Side-chain substitutions in a minibinder against a bacterial thioredoxin

The binder covered a largely nonpolar surface of thiol reductase thioredoxin from Acidobacteriota, made up of a loop with exposed backbone, neighbouring helical segments and part of a strand.

Target sequence: MSLPRLSALVLAASAALSAQVPALDPAGLAQILKSGTWTVIEFGGPTCIPCKKMQPILADLQQHYGKRAQIRNFYVTEHLKEAREHKIMAMPTQVIFDPSGREVGRHVGFWEKGEFQAALAQAGLK

Starting sequence of the 66-residue binder: GLEPVKVIKLSDKEALMLILDKDDGKYYAVRSKILFIKNGTYIIRVKHKDIWLDFFVPASEVEEGQ

Here is the predicted structure of the unmutated complex.
């Protein structure tokens, strides 16, 4: 509220920050799964064509769910060992974790926003 | 979904992947691009029915072509 004048100068930077959800490193991945919230991880990479197409969808979903879910990138090509531990065999792969950190769903490939939201609702994230 | 069944290295840049398409239950042989190899894992880009995926295939599971 107190930043509208400064935010006018930073407005483009704020929009750029909201264009892509944050990426986790391995420690962050382990930590977020213990956080007690719904977590959605896109296992992907920076040169992956459908991963790039997913980014605006992930950002829209993060905005939609707000505090109800944490939606994050995890770059497999930088962290192959950890991706293997989660049985990631292709990118992009989206994995849905419930608040206990238990995997309750996954999808391989590009995931249309409507289908993604329907899967989240079916898993229990409303 | 797509499941890799067999991976044959054709060159430093290409692989032939036998994949099972679980949506139709059929096997396809798909000529694919090897993007790079990292930590004993091949990163292979596949296009099948307008779907793009990058597979992670351990080198122990990649056969040499000839």
């Amino acid at each position: 509220m107190s930043l509208p004048r400064l935010s006018a100068l930073v407005l483009a930077a704020s929009a750029a920050l909201s264009a892509q959800v944050p990426a986790l490193d391995p420690a962050g991945l382990a930590q977020i799964l213990k956080s007690g919230t719904w977590t959605v991880i896109e296992f992907g990479g920076p040169t992956c064509i459908p991963c790039k197409k997913m980014q605006p969808i992930l950002a829209d979903l993060q905005q939609h769910y707000g505090k109800r879910a944490q939606i994050r990138n995890f770059y497999v090509t930088e962290h192959l060992k950890e991706a293997r531990e989660h049985k990631i065999m292709a990118m992009p792969t989206q994995v849905i974790f419930d608040p206990s950190g238990r995997e309750v769903g996954r999808h391989v490939g590009f995931w249309e926003k409507g289908e993604f939201q329907a899967a989240l609702a079916q898993a229990g994230l409303k | 979904g797509l499941e890799p069944v067999k991976v044959i290295k054709l060159s430093d840049k290409e692989a032939l992947m036998l994949i099972l398409d679980k949506d139709d239950g059929k096997y396809y042989a798909v000529r694919s691009k090897i993007l790079f190899i990292k930590n004993g894992t091949y990163i292979i880009r596949v296009k099948h029915k307008d779907i793009w995926l990058d597979f992670f295939v351990p080198a122990s599971e990649v056969e040499e072509g000839q």

The binder's fifth strand ran along target Met89, Ala90 and Met91, with target Val76, Thr77 and Leu80 to one side and Pro50 and Val108 to the other. All structures were computed, and each effect came from comparing predicted interfaces rather than from measurement. Each mutant was compared with the parent sequence, meaning the best design up to that point.

(1) The first mutant carried valine in place of Phe36, which lay against target Thr77, and tryptophan in place of Phe56, which contacted target Val76, Leu80 and Met89 through Met91. Predicted affinity fell. No reliable bound arrangement emerged; the larger ring may have crowded its site, but the two effects could not be separated.

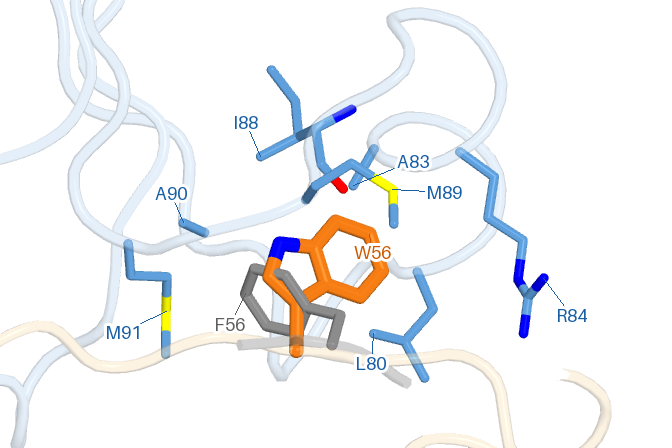
Tryptophan (orange) in place of binder Phe56 (gray), with target residues including Leu80, Met89 and Met91 in blue. Dashes in these pictures mark polar contacts in a single prediction; the text counts only contacts that most of the models share.

(2) Alanine was put in place of Phe55, whose ring rested on target Ala90. The mutant was predicted to bind more weakly. Its position on the target was uncertain, plausibly because a methyl group could not cover the loop as the ring had.

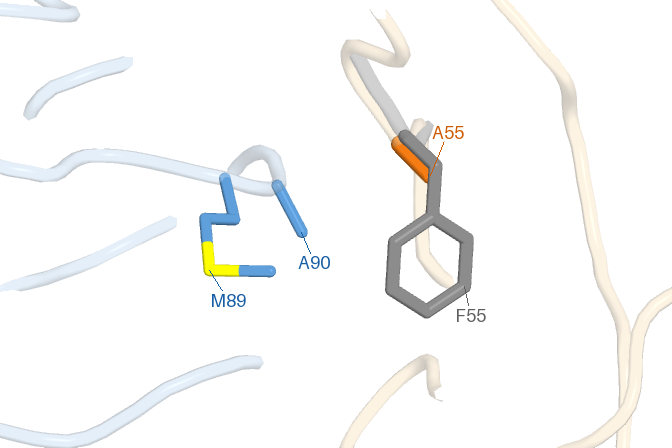
Alanine in place of binder Phe55, beside target Met89 and Ala90.

(3) Threonine in place of Asn39, a loop residue that grazed target Leu80, was combined with aspartate in place of Leu53, which contacted target Ala90 and Val108. The pair was predicted to impair binding. The complex was poorly defined, and a charge on a nonpolar patch was a possible cause, although this mutant did not isolate it.

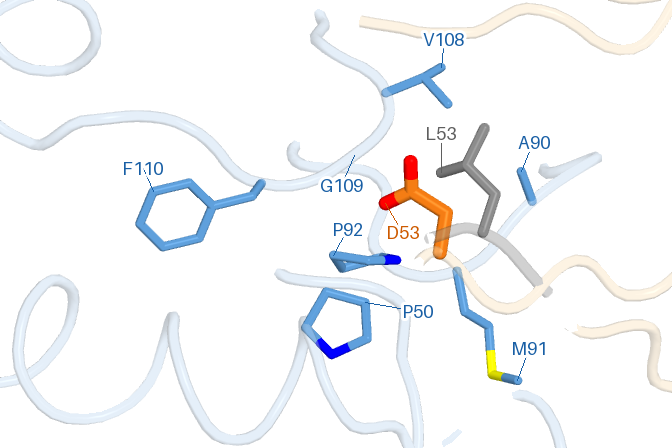
Aspartate in place of binder Leu53, near target Ala90, Pro92 and Val108.

(4) Tyrosine was introduced in place of Asp54, which lay against target Met91 and shared a backbone hydrogen bond with it. Predicted affinity was essentially unchanged, and the parent sequence was kept. Tyrosine preserved those interactions and reached target Cys48 and Pro50, but binder Arg45 lost its hydrogen bond to the backbone of target Thr47, perhaps offsetting the gain.

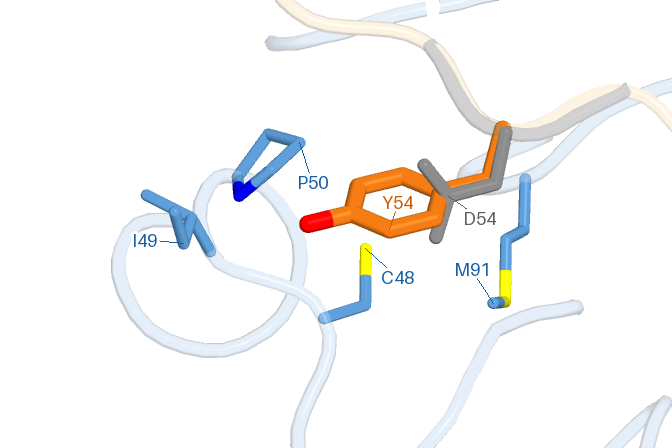
Tyrosine in place of binder Asp54, with target Cys48, Pro50 and Met91.

(5) This mutant had tryptophan in place of Leu53, the side chain facing target Ala90 and Val108. Predicted affinity decreased. The binder could not be placed reliably, suggesting that the indole was too bulky despite being hydrophobic.

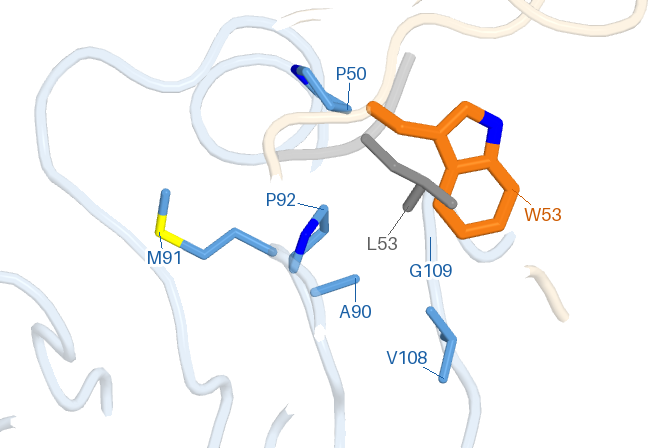
Tryptophan in place of binder Leu53, near target Ala90, Pro92 and Val108.

(6) On the fourth strand, alanine stood in place of Ile43, which made only marginal contact with target Met91. Weaker binding was predicted, with no dependable model of the complex. So faint a contact did not explain the loss; isoleucine may instead have supported the binder's sheet, as β-branched residues often do.

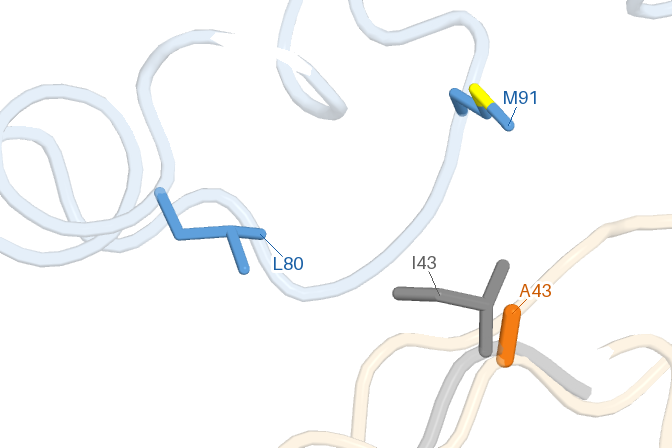
Alanine in place of binder Ile43, with target Leu80 and Met91.

(7) Aspartate in place of Leu53, next to target Ala90 and Val108, was then examined alone. Predicted affinity fell, and the binding geometry remained unresolved. This substitution was thus unfavorable even without the change at binder position 39, probably because a carboxylate would have to shed water there without finding a polar partner.

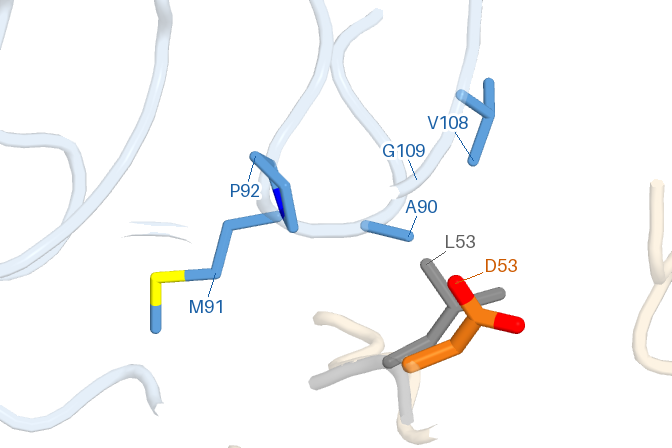
Aspartate in place of binder Leu53, laid onto the parent's pose beside target Ala90 and Val108.

(8) Isoleucine in place of Leu53 presented an isomeric side chain to target Ala90 and Val108. The mutant was predicted to bind more weakly and had no well-defined orientation. With size and polarity conserved, the result suggested that the site was sensitive to where the side chain branched.

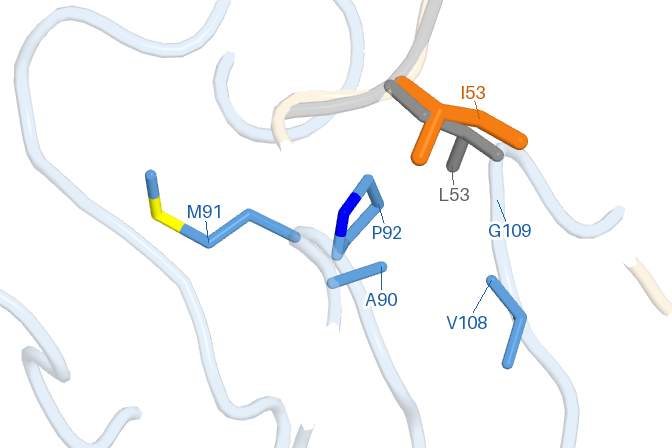
Isoleucine in place of binder Leu53, near target Ala90, Pro92 and Val108.

(9) Tryptophan in place of Pro4, which brushed target Met89, accompanied isoleucine in place of Trp52, which rested on target Pro50. Predicted affinity rose, and this mutant became the parent sequence. Trp4 lay against target Met89 and Ile52 kept the Pro50 contact, although the hydrogen bond from binder Arg45 to target Thr47 was lost. Either substitution, or both, could have supplied the gain.

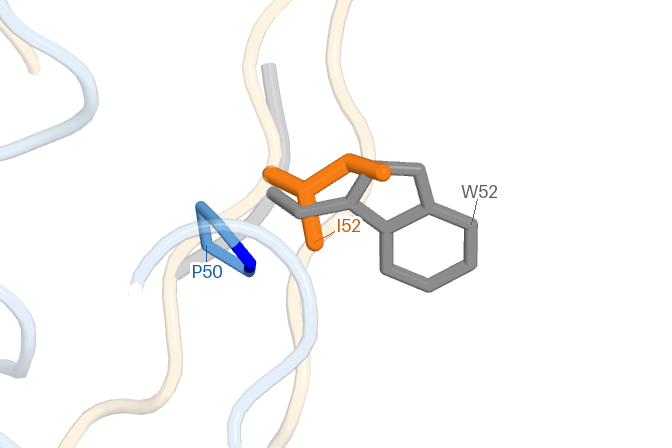
Isoleucine in place of binder Trp52, beside target Pro50.

(10) Tyrosine was put in place of Phe56, then surrounded by target Val76, Leu80 and Ile88 through Met91. Predicted affinity fell sharply, and no trustworthy complex was obtained. The added hydroxyl probably found neither room nor a hydrogen-bonding partner in this nonpolar pocket.

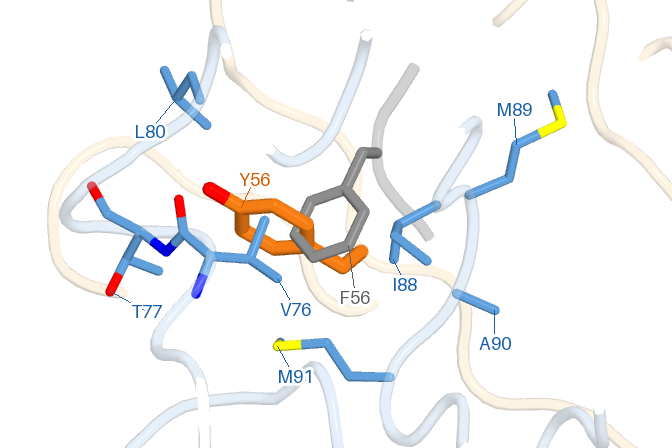
Tyrosine in place of binder Phe56, among target Val76, Leu80, Ile88 and Met91.

(11) Isoleucine was introduced in place of Val57, which had no persistent contact with the target. Predicted binding stayed about the same, and the substitution was not retained. Isoleucine likewise stayed clear of the target, which presumably left its extra carbon with little to contribute.

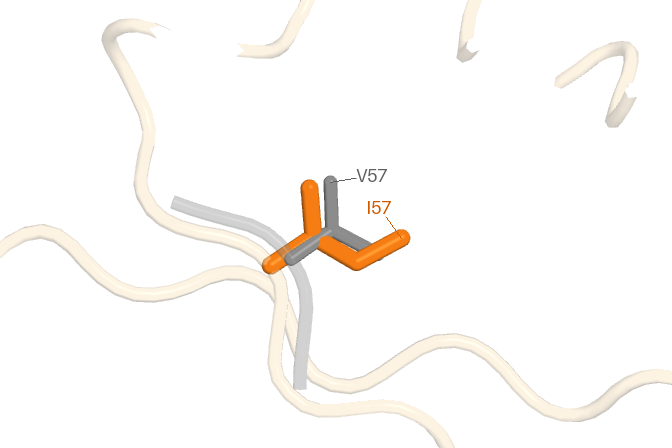
Isoleucine in place of binder Val57, with no target residue near enough to be drawn.

(12) Methionine stood in place of Trp4, the first-strand residue lying against target Met89. This mutant was predicted to bind more tightly and was adopted as the parent sequence. Methionine made no lasting contact with the target, so the contacts did not explain the gain, but the ring's contact with Met89 appeared dispensable.

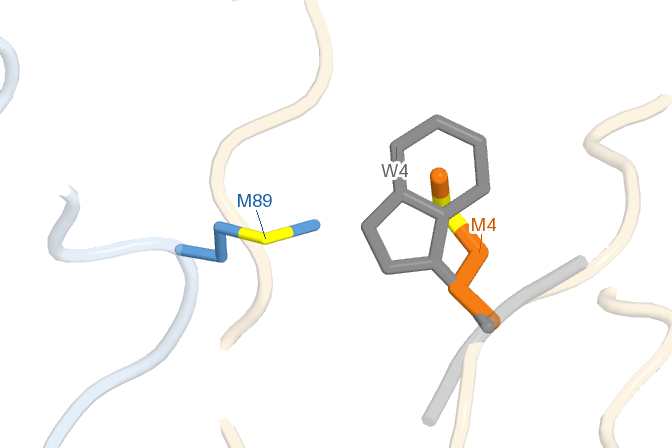
Methionine in place of binder Trp4, near target Met89.

(13) Glutamate in place of Thr41, then only skimming target Leu80, was paired with arginine in place of Phe56, in the pocket lined by target Val76, Leu80 and Met89 through Met91. Together they were predicted to impair binding severely. No credible placement was found. Burial of arginine's charge was a likely cause, though glutamate may have contributed.

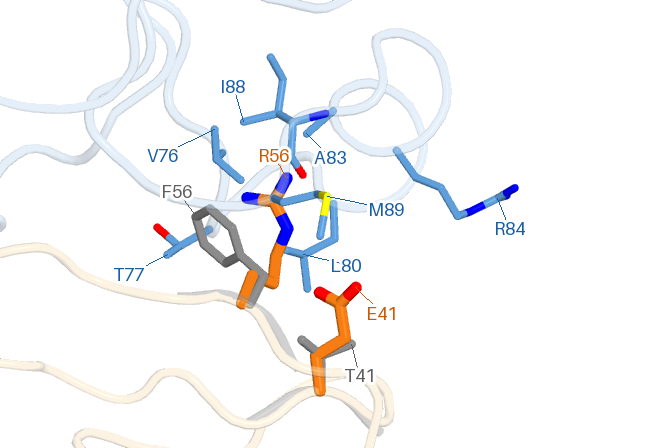
Arginine in place of binder Phe56 and glutamate in place of Thr41, laid onto the parent's pose near target Val76, Leu80 and Arg84.

(14) This mutant combined asparagine in place of Ser11, which had no regular target contact, with threonine in place of Ile52, which touched target Pro50. Predicted affinity decreased. Asn11 remained outside the interface and Thr52 still met Pro50. A smaller, more polar side chain may have covered the proline less well, but an effect of Asn11 could not be excluded.

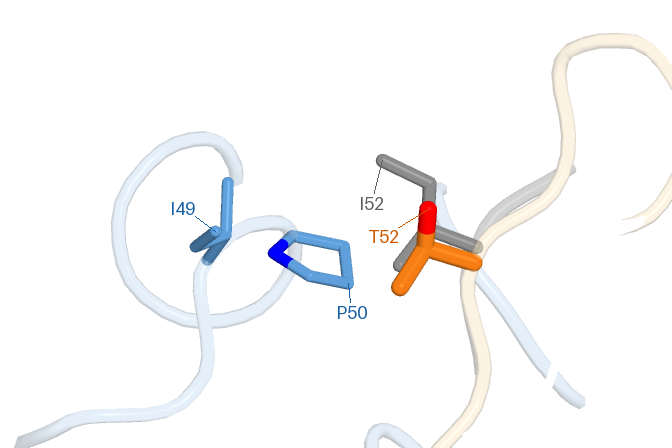
Threonine in place of binder Ile52, beside target Ile49 and Pro50.

(15) Leucine was put in place of Phe56, which contacted target Val76, Leu80 and Met89 through Met91 and shared a backbone hydrogen bond with Met89. Predicted affinity increased greatly, making this mutant the parent sequence. Leucine kept these interactions except that with Leu80, against which binder Thr41 now settled. The smaller, more flexible side chain probably fitted the pocket with less strain.

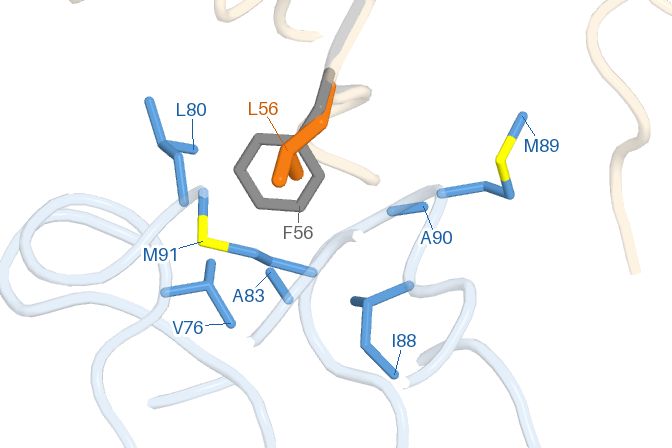
Leucine in place of binder Phe56, among target Val76, Leu80, Met89 and Met91.

(16) Valine in place of Leu53, then touching target Val108, was combined with alanine in place of Leu56, which contacted target Val76 and Met89 through Met91. The mutant was predicted to bind far more weakly. Ala56 retained only its backbone hydrogen bond, and binder Lys38 lost its hold on target Thr77 and Leu80. Val53 met target Ala90 and Val108, and binder Ile43 gained contact with target Thr77 and Met91. An emptied pocket probably outweighed these gains, although valine's branching may also have been costly.

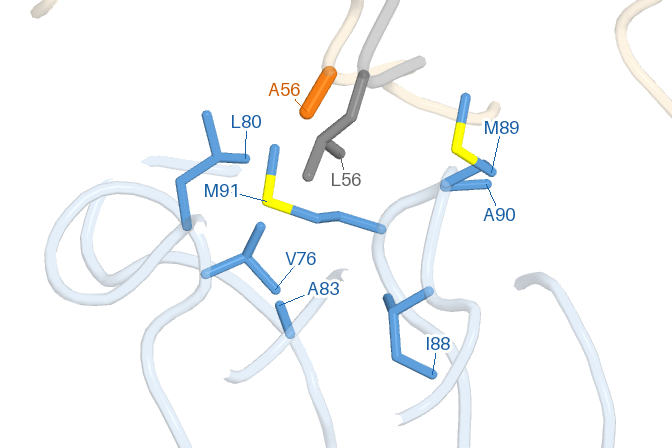
Alanine in place of binder Leu56, with target Val76, Met89, Ala90 and Met91.

(17) Valine was introduced in place of Leu56, between target Val76 and the Met89 loop. Predicted affinity held roughly level, and leucine was retained. Valine lost target Ala90 but kept Val76, Met89, Met91 and the backbone hydrogen bond, apparently filling enough of the pocket.

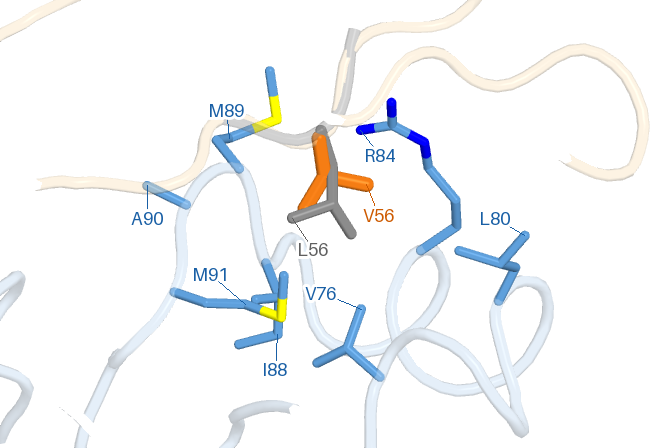
Valine in place of binder Leu56, among target Val76, Met89 and Met91.

(18) Alanine stood in place of Phe36, which rested on target Thr77. Little change in binding was predicted, and the parent sequence was kept. The Thr77 contact disappeared, while binder Leu56 exchanged target Ala90 and Met91 for Ile88. The ring therefore seemed to contribute little in this background.

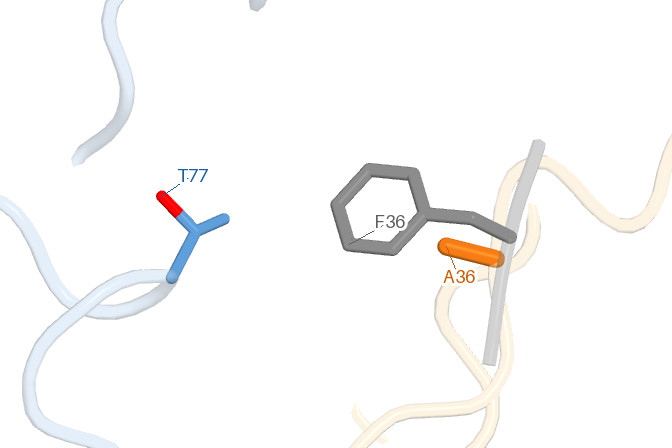
Alanine in place of binder Phe36, beside target Thr77.

(19) Arginine was put in place of Lys38, which donated a hydrogen bond to the backbone of target Thr77 and lay along Leu80. Predicted affinity was similar, so lysine remained. Arginine reproduced both interactions, suggesting that either long, basic side chain could serve.

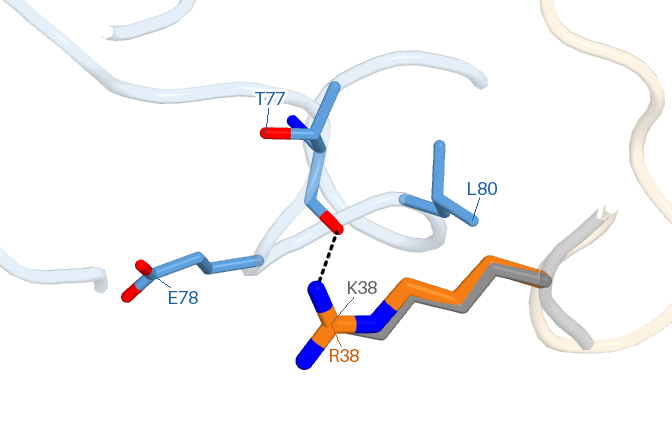
Arginine in place of binder Lys38, with target Thr77, Glu78 and Leu80.

The best design overall was mutant 15, with methionine in place of Pro4, isoleucine in place of Trp52 and leucine in place of Phe56. Its interface was modelled with confidence, and it was predicted to bind far more tightly than the starting design.

Final sequence: GLEMVKVIKLSDKEALMLILDKDDGKYYAVRSKILFIKNGTYIIRVKHKDIILDFLVPASEVEEGQ

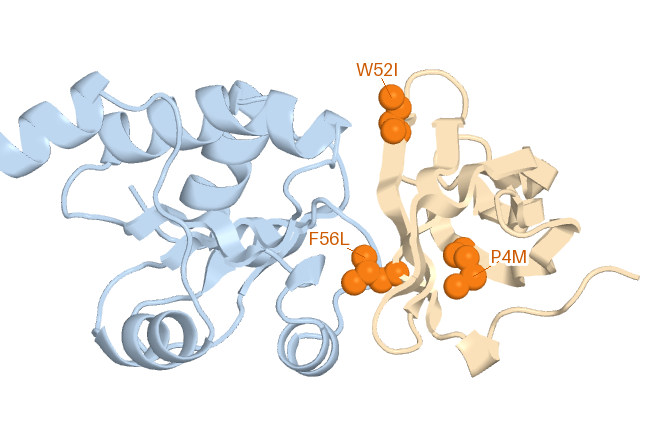
The final complex, with the target in pale blue, the binder in pale orange and side chains that differ from the start as orange spheres.

For this target, the predictions favored a binder strand that paired through the backbone of positions 54 and 56 with target Met91 and Met89 and presented closely fitting nonpolar side chains. Binder position 56 had the largest effects: leucine or valine suited it best, phenylalanine much less and tyrosine less still, while tryptophan, arginine and alanine appeared only in unfavorable double mutants. Leucine was preferred at position 53, against target Val108, over aspartate, tryptophan and even isoleucine. Binder Phe55 and Ile43 were better kept than cut back to alanine. The best design covered target Pro50 with Ile52, whose own contribution was never isolated, and methionine was favored over tryptophan at position 4.

Other binder positions allowed more freedom, with lysine or arginine at 38, aspartate or tyrosine at 54 and phenylalanine or alanine at 36. At the nonpolar sites reached by positions 53 and 56, the predictions favored medium-sized aliphatic side chains and the avoidance of bulky rings, buried polar groups and charge.